User: The target is an Smr domain-containing protein from Gammaproteobacteria: MPLLNEDGPTRYARDDVSTYEVKRLRRGVYVPDVFLDMHGMTQQEAKRELGAMIAYCIKNEISCACVQHGIGKHILKQKAPLWLAQHPDVMAFHQAPLEFGGDGALLVLLSIPEK

The starting nanobody, numbered sequentially along its chain, is: QVQLVESGGGLVQAGGSLRLSCAVSGRTFSRISIGWFRQAPGKEREFVAGIAGSNGAVYVADSAKGRFTISRDNAKNSVYLQMDSLKPEDTALYYCAADVGLPNVTARAPSTYDYWGQGTQVTVSS

Modelled complex:
Amino acid sequence: MPLLNEDGPTRYARDDVSTYEVKRLRRGVYVPDVFLDMHGMTQQEAKRELGAMIAYCIKNEISCACVQHGIGKHILKQKAPLWLAQHPDVMAFHQAPLEFGGDGALLVLLSIPEK
Amino acid sequence: QVQLVESGGGLVQAGGSLRLSCAVSGRTFSRISIGWFRQAPGKEREFVAGIAGSNGAVYVADSAKGRFTISRDNAKNSVYLQMDSLKPEDTALYYCAADVGLPNVTARAPSTYDYWGQGTQVTVSS
């Protein structure tokens, strides 16, 4: 069952990740260094691009990314959280602060391998 | 191989405007994401603005929001940085950089960009 909260902003923490990290995402403690805009993509394209973005971030030791999916009943707003929650390297995510797209975007915290 | 050539720099009075151009060659332009960076003496290279290749999404650094606009012209294989309301603090060597790995991603970190131009100097006098 997804851990996503339907009553408020989209949010998630992997089972081994403190919900305090979600609070940090909400408060803007993590500033994204990578931006992906999925507007206009098919579901197949968006799922592929999300995976590629995560691999790119991990390769470059980037722990926070911002993903724009759109607002309202946009299908990617519904699907992207589900795909992200299934990815083992996604630690947490939360609806982005307004400066990074608000209700149309997610801030995503990623696991960076230790050296 | 990608080649980048910046132009449009110069000396301008505070409050003035400049338009920087970045001409891109060597690969399919629509699959290349472009970032503008700047470096003042003694400082690290900092992100100014970026534009994604495929969908043209733009991201502008907080220090430049409301003053700088980034755009692309696919017919001329060029990216532009329109700089308005210039301040002495904007004085720097401005570089365009290309990321050929992911056409829909824009990054703020210089280390993720594969190709760099030689830079164009912008000097803003008080």
């Amino acid at each position: 069952m997804p851990l996503l909260n339907e009553d408020g902003p989209t949010r998630y923490a992997r089972d081994d990740v403190s919900t305090y990290e979600v609070k940090r995402l909400r408060r803007g403690v993590y500033v994204p260094d990578v931006f992906l805009d999925m507007h206009g993509m098919t579901q197949q394209e968006a799922k592929r691009e999300l995976g590629a973005m995560i691999a790119y971030c991990i390769k470059n030791e980037i722990s926070c990314a911002c993903v724009q999916h759109g607002i309202g009943k946009h299908i990617l707003k519904q699907k992207a959280p589900l795909w992200l929650a299934q990815h083992p390297d996604v630690m947490a995510f939360h609806q982005a602060p307004l400066e990074f797209g608000g209700d149309g975007a997610l801030l995503v915290l990623l696991s960076i391998p230790e050296k | 191989q990608v080649q980048l050539v910046e132009s449009g720099g110069g000396l301008v009075q505070a409050g003035g405007s400049l338009r920087l151009s970045c001409a891109v060659s060597g690969r399919t332009f629509s699959r290349i994401s472009i970032g503008w960076f700047r470096q003042a003496p003694g400082k690290e290279r900092e992100f100014v603005a970026g534009i994604a290749g495929s969908n043209g999404a733009v991201y502008v650094a907080d220090s430049a929001k409301g003053r700088f606009t980034i755009s692309r012209d696919n017919a001329k294989n060029s990216v532009y940085l329109q700089m308005d309301s210039l301040k002495p603090e904007d004085t720097a060597l401005y570089y365009c950089a290309a990321d050929v790995g992911l056409p829909n991603v824009t990054a703020r970190a210089p280390s993720t960009y594969d190709y760099w131009g030689q830079g164009t100097q912008v000097t803003v006098s008080s």

All structures and binding outcomes here are computational estimates, and none has been measured.

The first mutant is N104R, in the binder's CDR3, where N104 rests against target M41. If it were built, would it be expected to outbind the starting design?

Reply: Probably not; it is predicted to fall far short. No reliable bound structure emerges, so there are no new contacts to read. A long, charged arginine may fit poorly beside M41.

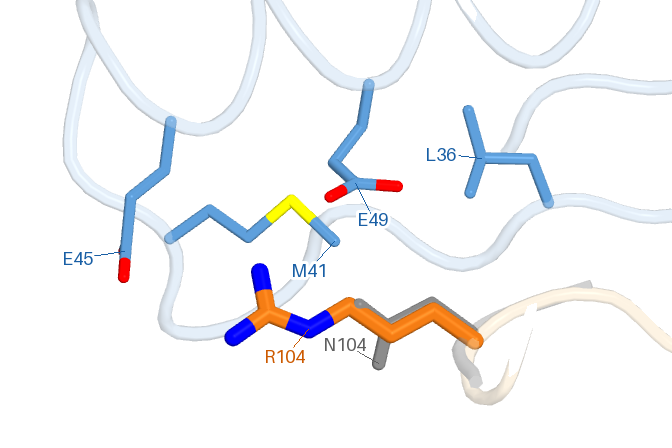
N104R is shown near target M41 and E49, with the old side chain gray, the new one orange and target residues blue. These views use one predicted model apiece and draw its polar contacts as dashes; the description keeps to bonds found in a majority of the models.

User: Binder T112, in CDR3, hydrogen-bonds to target Y56 and lies against Y56 and N60. What is the predicted impact of T112A on binding strength?

Reply: It decreases. Alanine only grazes those helix residues and has no hydroxyl, so the lost hydrogen bond and looser fit probably account for the drop.

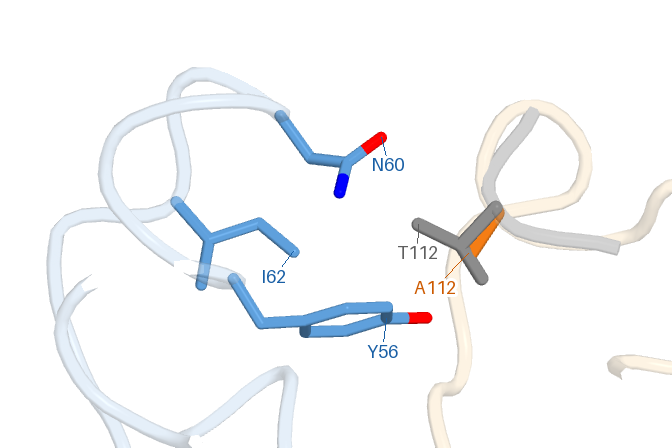
T112A is shown with target Y56, N60 and I62.

User: Binder V105, in CDR3, nestles against target L36 and Y56. Tell me plainly whether V105K is predicted to help or harm binding.

Reply: It harms binding badly, and the model cannot place the binder with confidence. Lysine would bring a charge into a hydrophobic patch, which is likely to be costly.

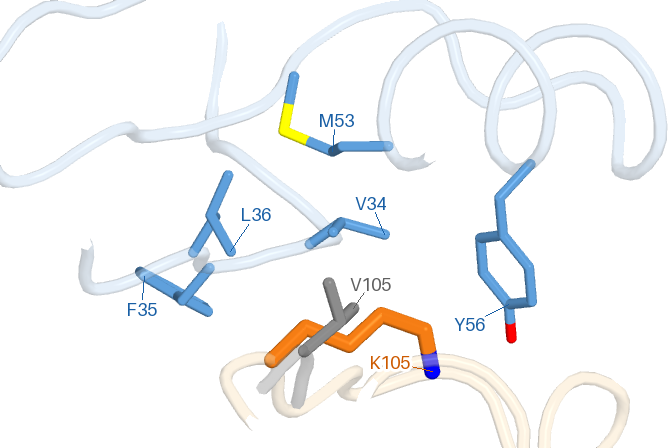
V105K is shown with target L36, M53 and Y56.

User: Binder R108, in CDR3, makes a salt bridge and a backbone-to-backbone hydrogen bond with target D33, hydrogen-bonds to the P32 backbone and leans on F35. Would R108Y be expected to beat the starting design?

Reply: Probably not; predicted binding is far weaker, with no dependable pose. A bulky, rigid ring may be awkward beside this target loop.

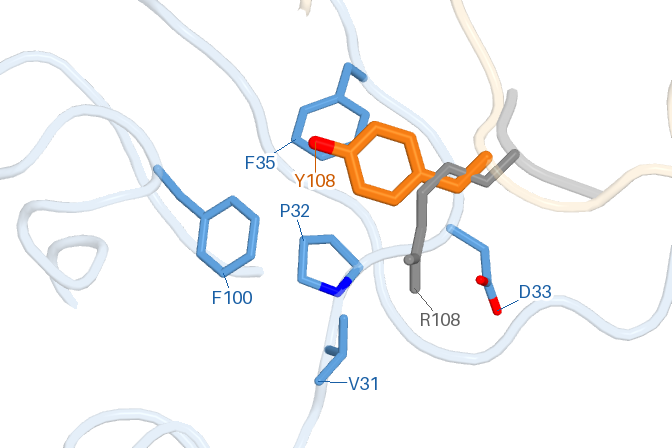
R108Y is shown with target P32, D33 and F35.

User: R108H replaces the same arginine, with its contacts to target P32, D33 and F35. How does predicted binding change?

Reply: It drops sharply, and again the binder's placement is uncertain. Histidine is smaller than tyrosine but still a rigid ring, so shape may be their shared problem.

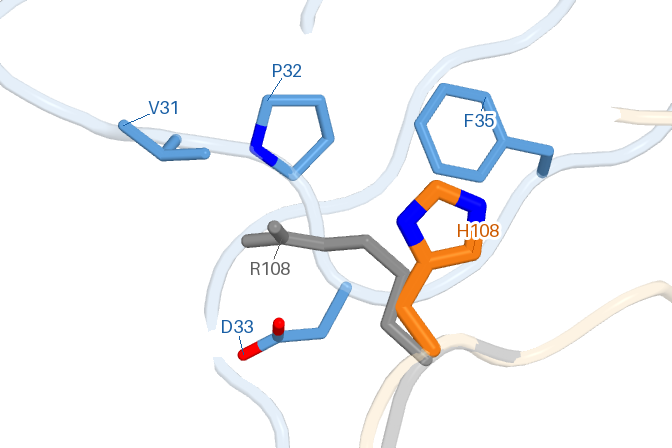
R108H is shown with target P32, D33 and F35.

User: Binder A109, next along CDR3, only brushes target D33. Does A109R help or harm in the prediction?

Reply: It helps, and this mutant becomes the current lead. R109 forms a salt bridge with D33, lies against D33 and I62, and hydrogen-bonds to the E61 backbone. Its length and positive charge probably let it use an acidic stretch of surface that alanine hardly reached.

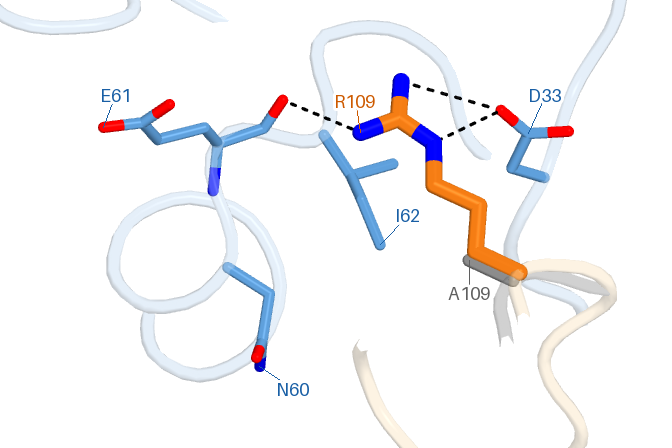
A109R is shown with target D33, E61 and I62.

User: In the current lead, binder V105 touches target L36, M53 and Y56. Would adding V105Y be expected to give a better binder?

Reply: Probably not; it is predicted to be much worse. Tyrosine contacts V34, L36 and M53 but loses Y56, and binder L102 comes away from target A52. Its polar hydroxyl may be ill suited to this hydrophobic patch.

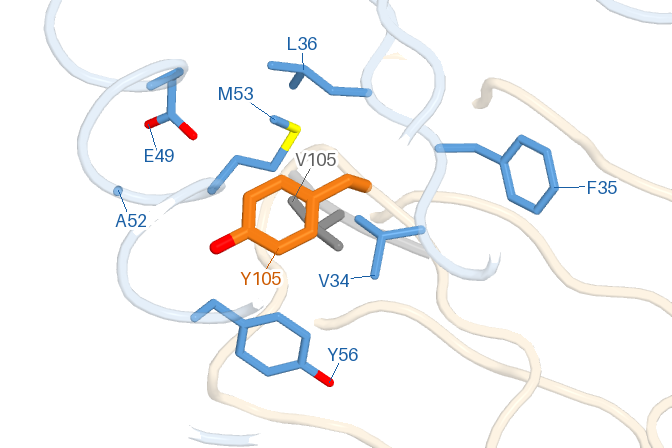
V105Y is shown with target V34, L36, M53 and Y56.

User: T112Q replaces the binder threonine that hydrogen-bonds to target Y56 and sits against Y56 and N60. What does it do to predicted binding?

Reply: It weakens it relative to the current lead. Glutamine keeps a hydrogen bond to Y56 but settles against I62 instead. Binder V105 gains target V34, yet binder D99 and V105 stop packing against Y56, and R109 loses I62. Together with T112A, this suggests that threonine's compact fit matters as well as its hydrogen bond.

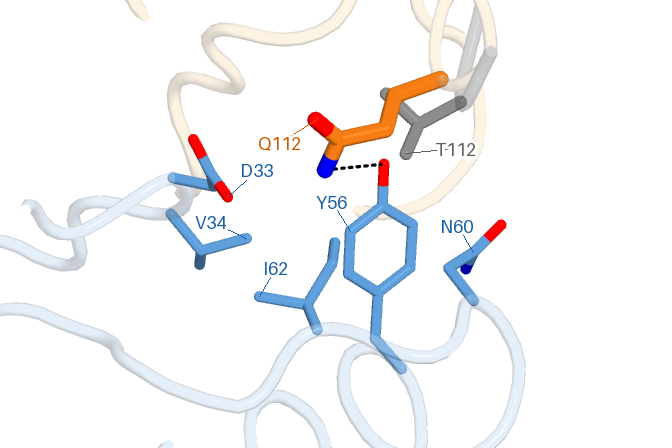
T112Q is shown with target Y56, N60 and I62.

User: Binder A107, in CDR3, lightly touches target D33, V34 and Y56. Is A107S predicted to help or harm?

Reply: It helps, so the current lead now carries A107S/A109R. Serine skims the same residues plus I62, with no new hydrogen bond to the target. These faint contacts do not explain the gain.

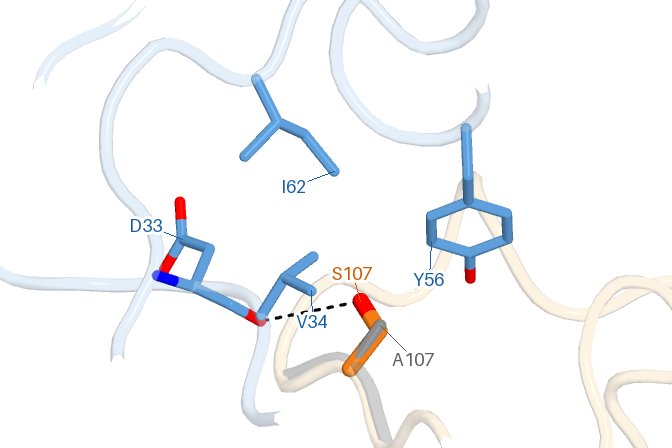
A107S is shown with target D33, V34, Y56 and I62.

User: Binder Y59, in CDR2, rests on target F35. Would Y59F be expected to outdo the current lead?

Reply: Probably not; they come out about even, so Y59 stays. Phenylalanine keeps F35 and adds target F100. Elsewhere, binder K65 hydrogen-bonds to the target E99 backbone, and binder N104 to target E49, without a net benefit. The ring seems to do the work here, with the hydroxyl dispensable.

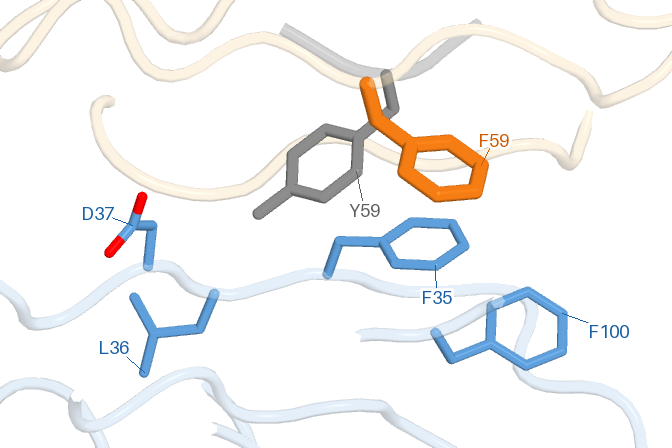
Y59F is shown with target F35 and F100.

User: V105W replaces the binder valine lying against target L36, M53 and Y56. What is its predicted effect on binding strength?

Reply: Binding is essentially unaffected, and the current lead stands. Tryptophan keeps those partners and adds V34 and A52, while binder N104 packs and hydrogen-bonds with target E49. However, binder L102 loses A52 and Y56, and D99 no longer packs against Y56. The large ring appears to gain contact at its neighbors' expense.

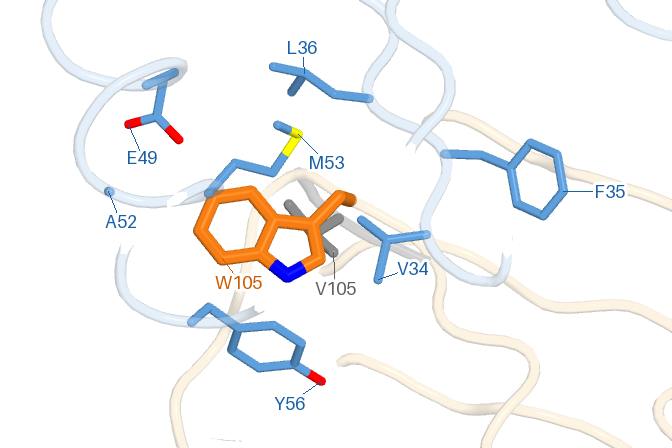
V105W is shown with target V34, L36, A52, M53 and Y56.

User: And V105F, at that same contact with target L36, M53 and Y56: does the model say it helps or harms?

Reply: It harms. Phenylalanine keeps those partners and reaches A52, which binder L102 loses, while N104 again engages E49. Displacing L102 may cost something, but the contacts do not explain why the larger tryptophan fares better. Size alone cannot be the rule.

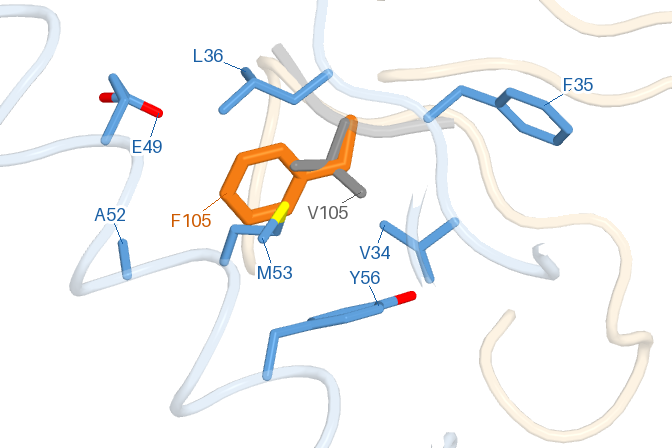
V105F is shown with target L36, A52, M53 and Y56.

User: Binder T106, in CDR3, pairs with target F35 through a backbone hydrogen bond. Would T106V be expected to beat the current lead?

Reply: Most likely, yes, and the current lead becomes T106V/A107S/A109R. The backbone bond remains, while binder L102 gains target M53, N104 gains E49 and V105 gains V34. Valine resembles threonine in shape and favors an extended backbone, so it may seat the loop better along the target strand.

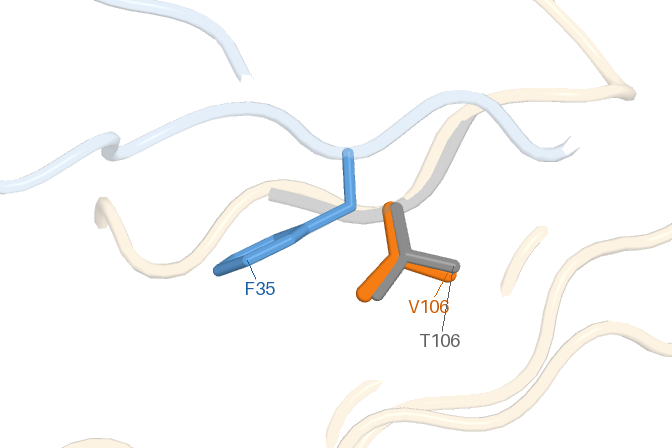
T106V is shown with target F35.

User: R108S removes the binder arginine that bonds with target P32 and D33 and leans on F35. How does predicted binding respond?

Reply: It is about unchanged, so R108 stays. Serine loses the salt bridge and the P32 and F35 contacts, but keeps the backbone pairing with D33 and adds hydrogen bonds to that residue's backbone and side chain. Binder S107 also bonds to the D33 backbone, while V105 loses target V34. The new bonds may compensate, as may R109, which was absent when tyrosine and histidine were tried.

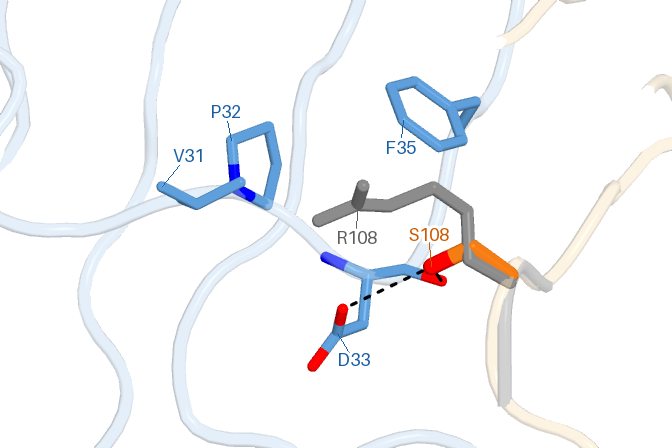
R108S is shown with target P32, D33 and F35.

User: Binder S107 only skims target D33, V34, Y56 and I62. Is reverting it with S107A predicted to help or harm?

Reply: Neither, really, and the current lead keeps serine. Alanine now sits against Y56. Serine's earlier advantage does not show with V106 present, so it may depend on the surrounding loop.

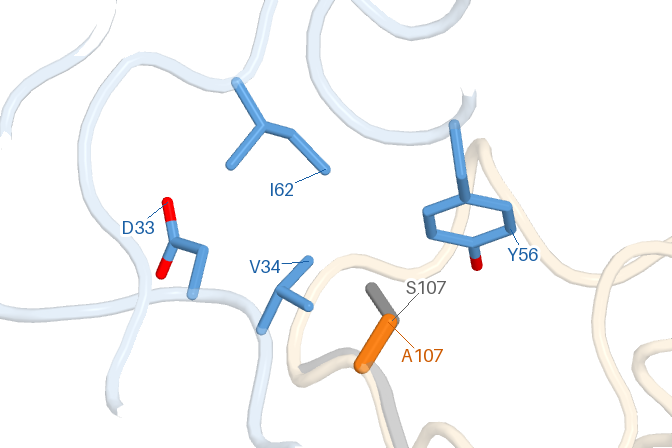
S107A is shown with target D33, V34, Y56 and I62.

User: Binder V105 now contacts target V34, L36, M53 and Y56. Would V105I be expected to bind better than the current lead?

Reply: Probably not; they are predicted to be about level, so valine stays. Isoleucine keeps V34, L36 and Y56, but neither it nor binder L102 packs against M53. Similar branched, hydrophobic chemistry probably makes it acceptable, with nothing gained from the extra carbon.

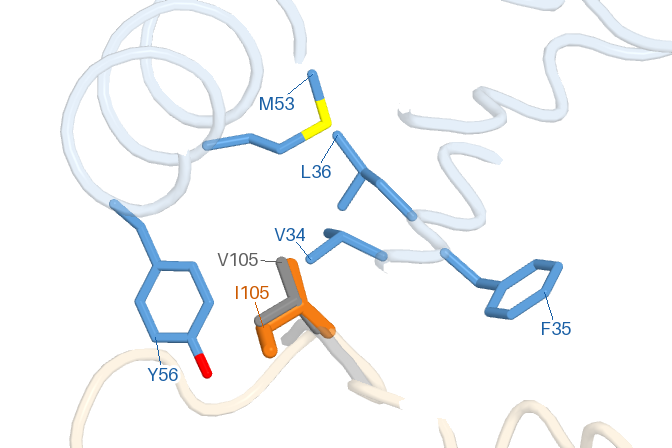
V105I is shown with target V34, L36, M53 and Y56.

User: Which design comes out best overall?

Reply: T106V/A107S/A109R, which has a confidently modelled interface and is predicted to bind far better than the start. Its sequence is: QVQLVESGGGLVQAGGSLRLSCAVSGRTFSRISIGWFRQAPGKEREFVAGIAGSNGAVYVADSAKGRFTISRDNAKNSVYLQMDSLKPEDTALYYCAADVGLPNVVSRRPSTYDYWGQGTQVTVSS

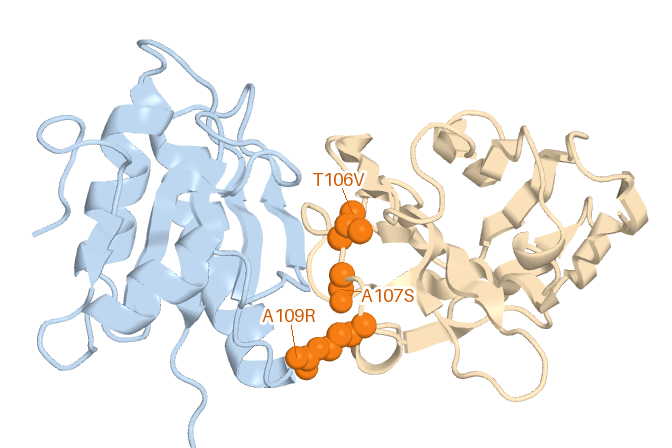
The final complex is shown with the target pale blue, the binder pale orange and the side chains that differ from the start as orange spheres.

User: What does this target want from a binder?

Reply: The predictions favor a CDR3 that pairs its backbone with target D33 and F35 while covering the hydrophobic patch formed by V34, L36, A52, M53 and Y56. Binder L102 and V105 supply that cover. Valine suits position 105, with isoleucine and tryptophan about equal to it, and valine is preferred to threonine at 106.

Around the patch, they favor arginine at binder 109, reaching target D33 and the backbone of N60 and E61, and threonine at 112, fitted against Y56 and N60. Position 108 can engage D33 through arginine or, in the final loop, serine, and that loop accepts serine or alanine at 107. In CDR2, either tyrosine or phenylalanine at 59 covers target F35. Binder N55 and A57 contact target D37, and binder D99 hydrogen-bonds to Y56, though these positions were not varied.

The edits to avoid, on these predictions, are arginine at 104, lysine, tyrosine or phenylalanine at 105, tyrosine or histidine at 108, and alanine or glutamine at 112.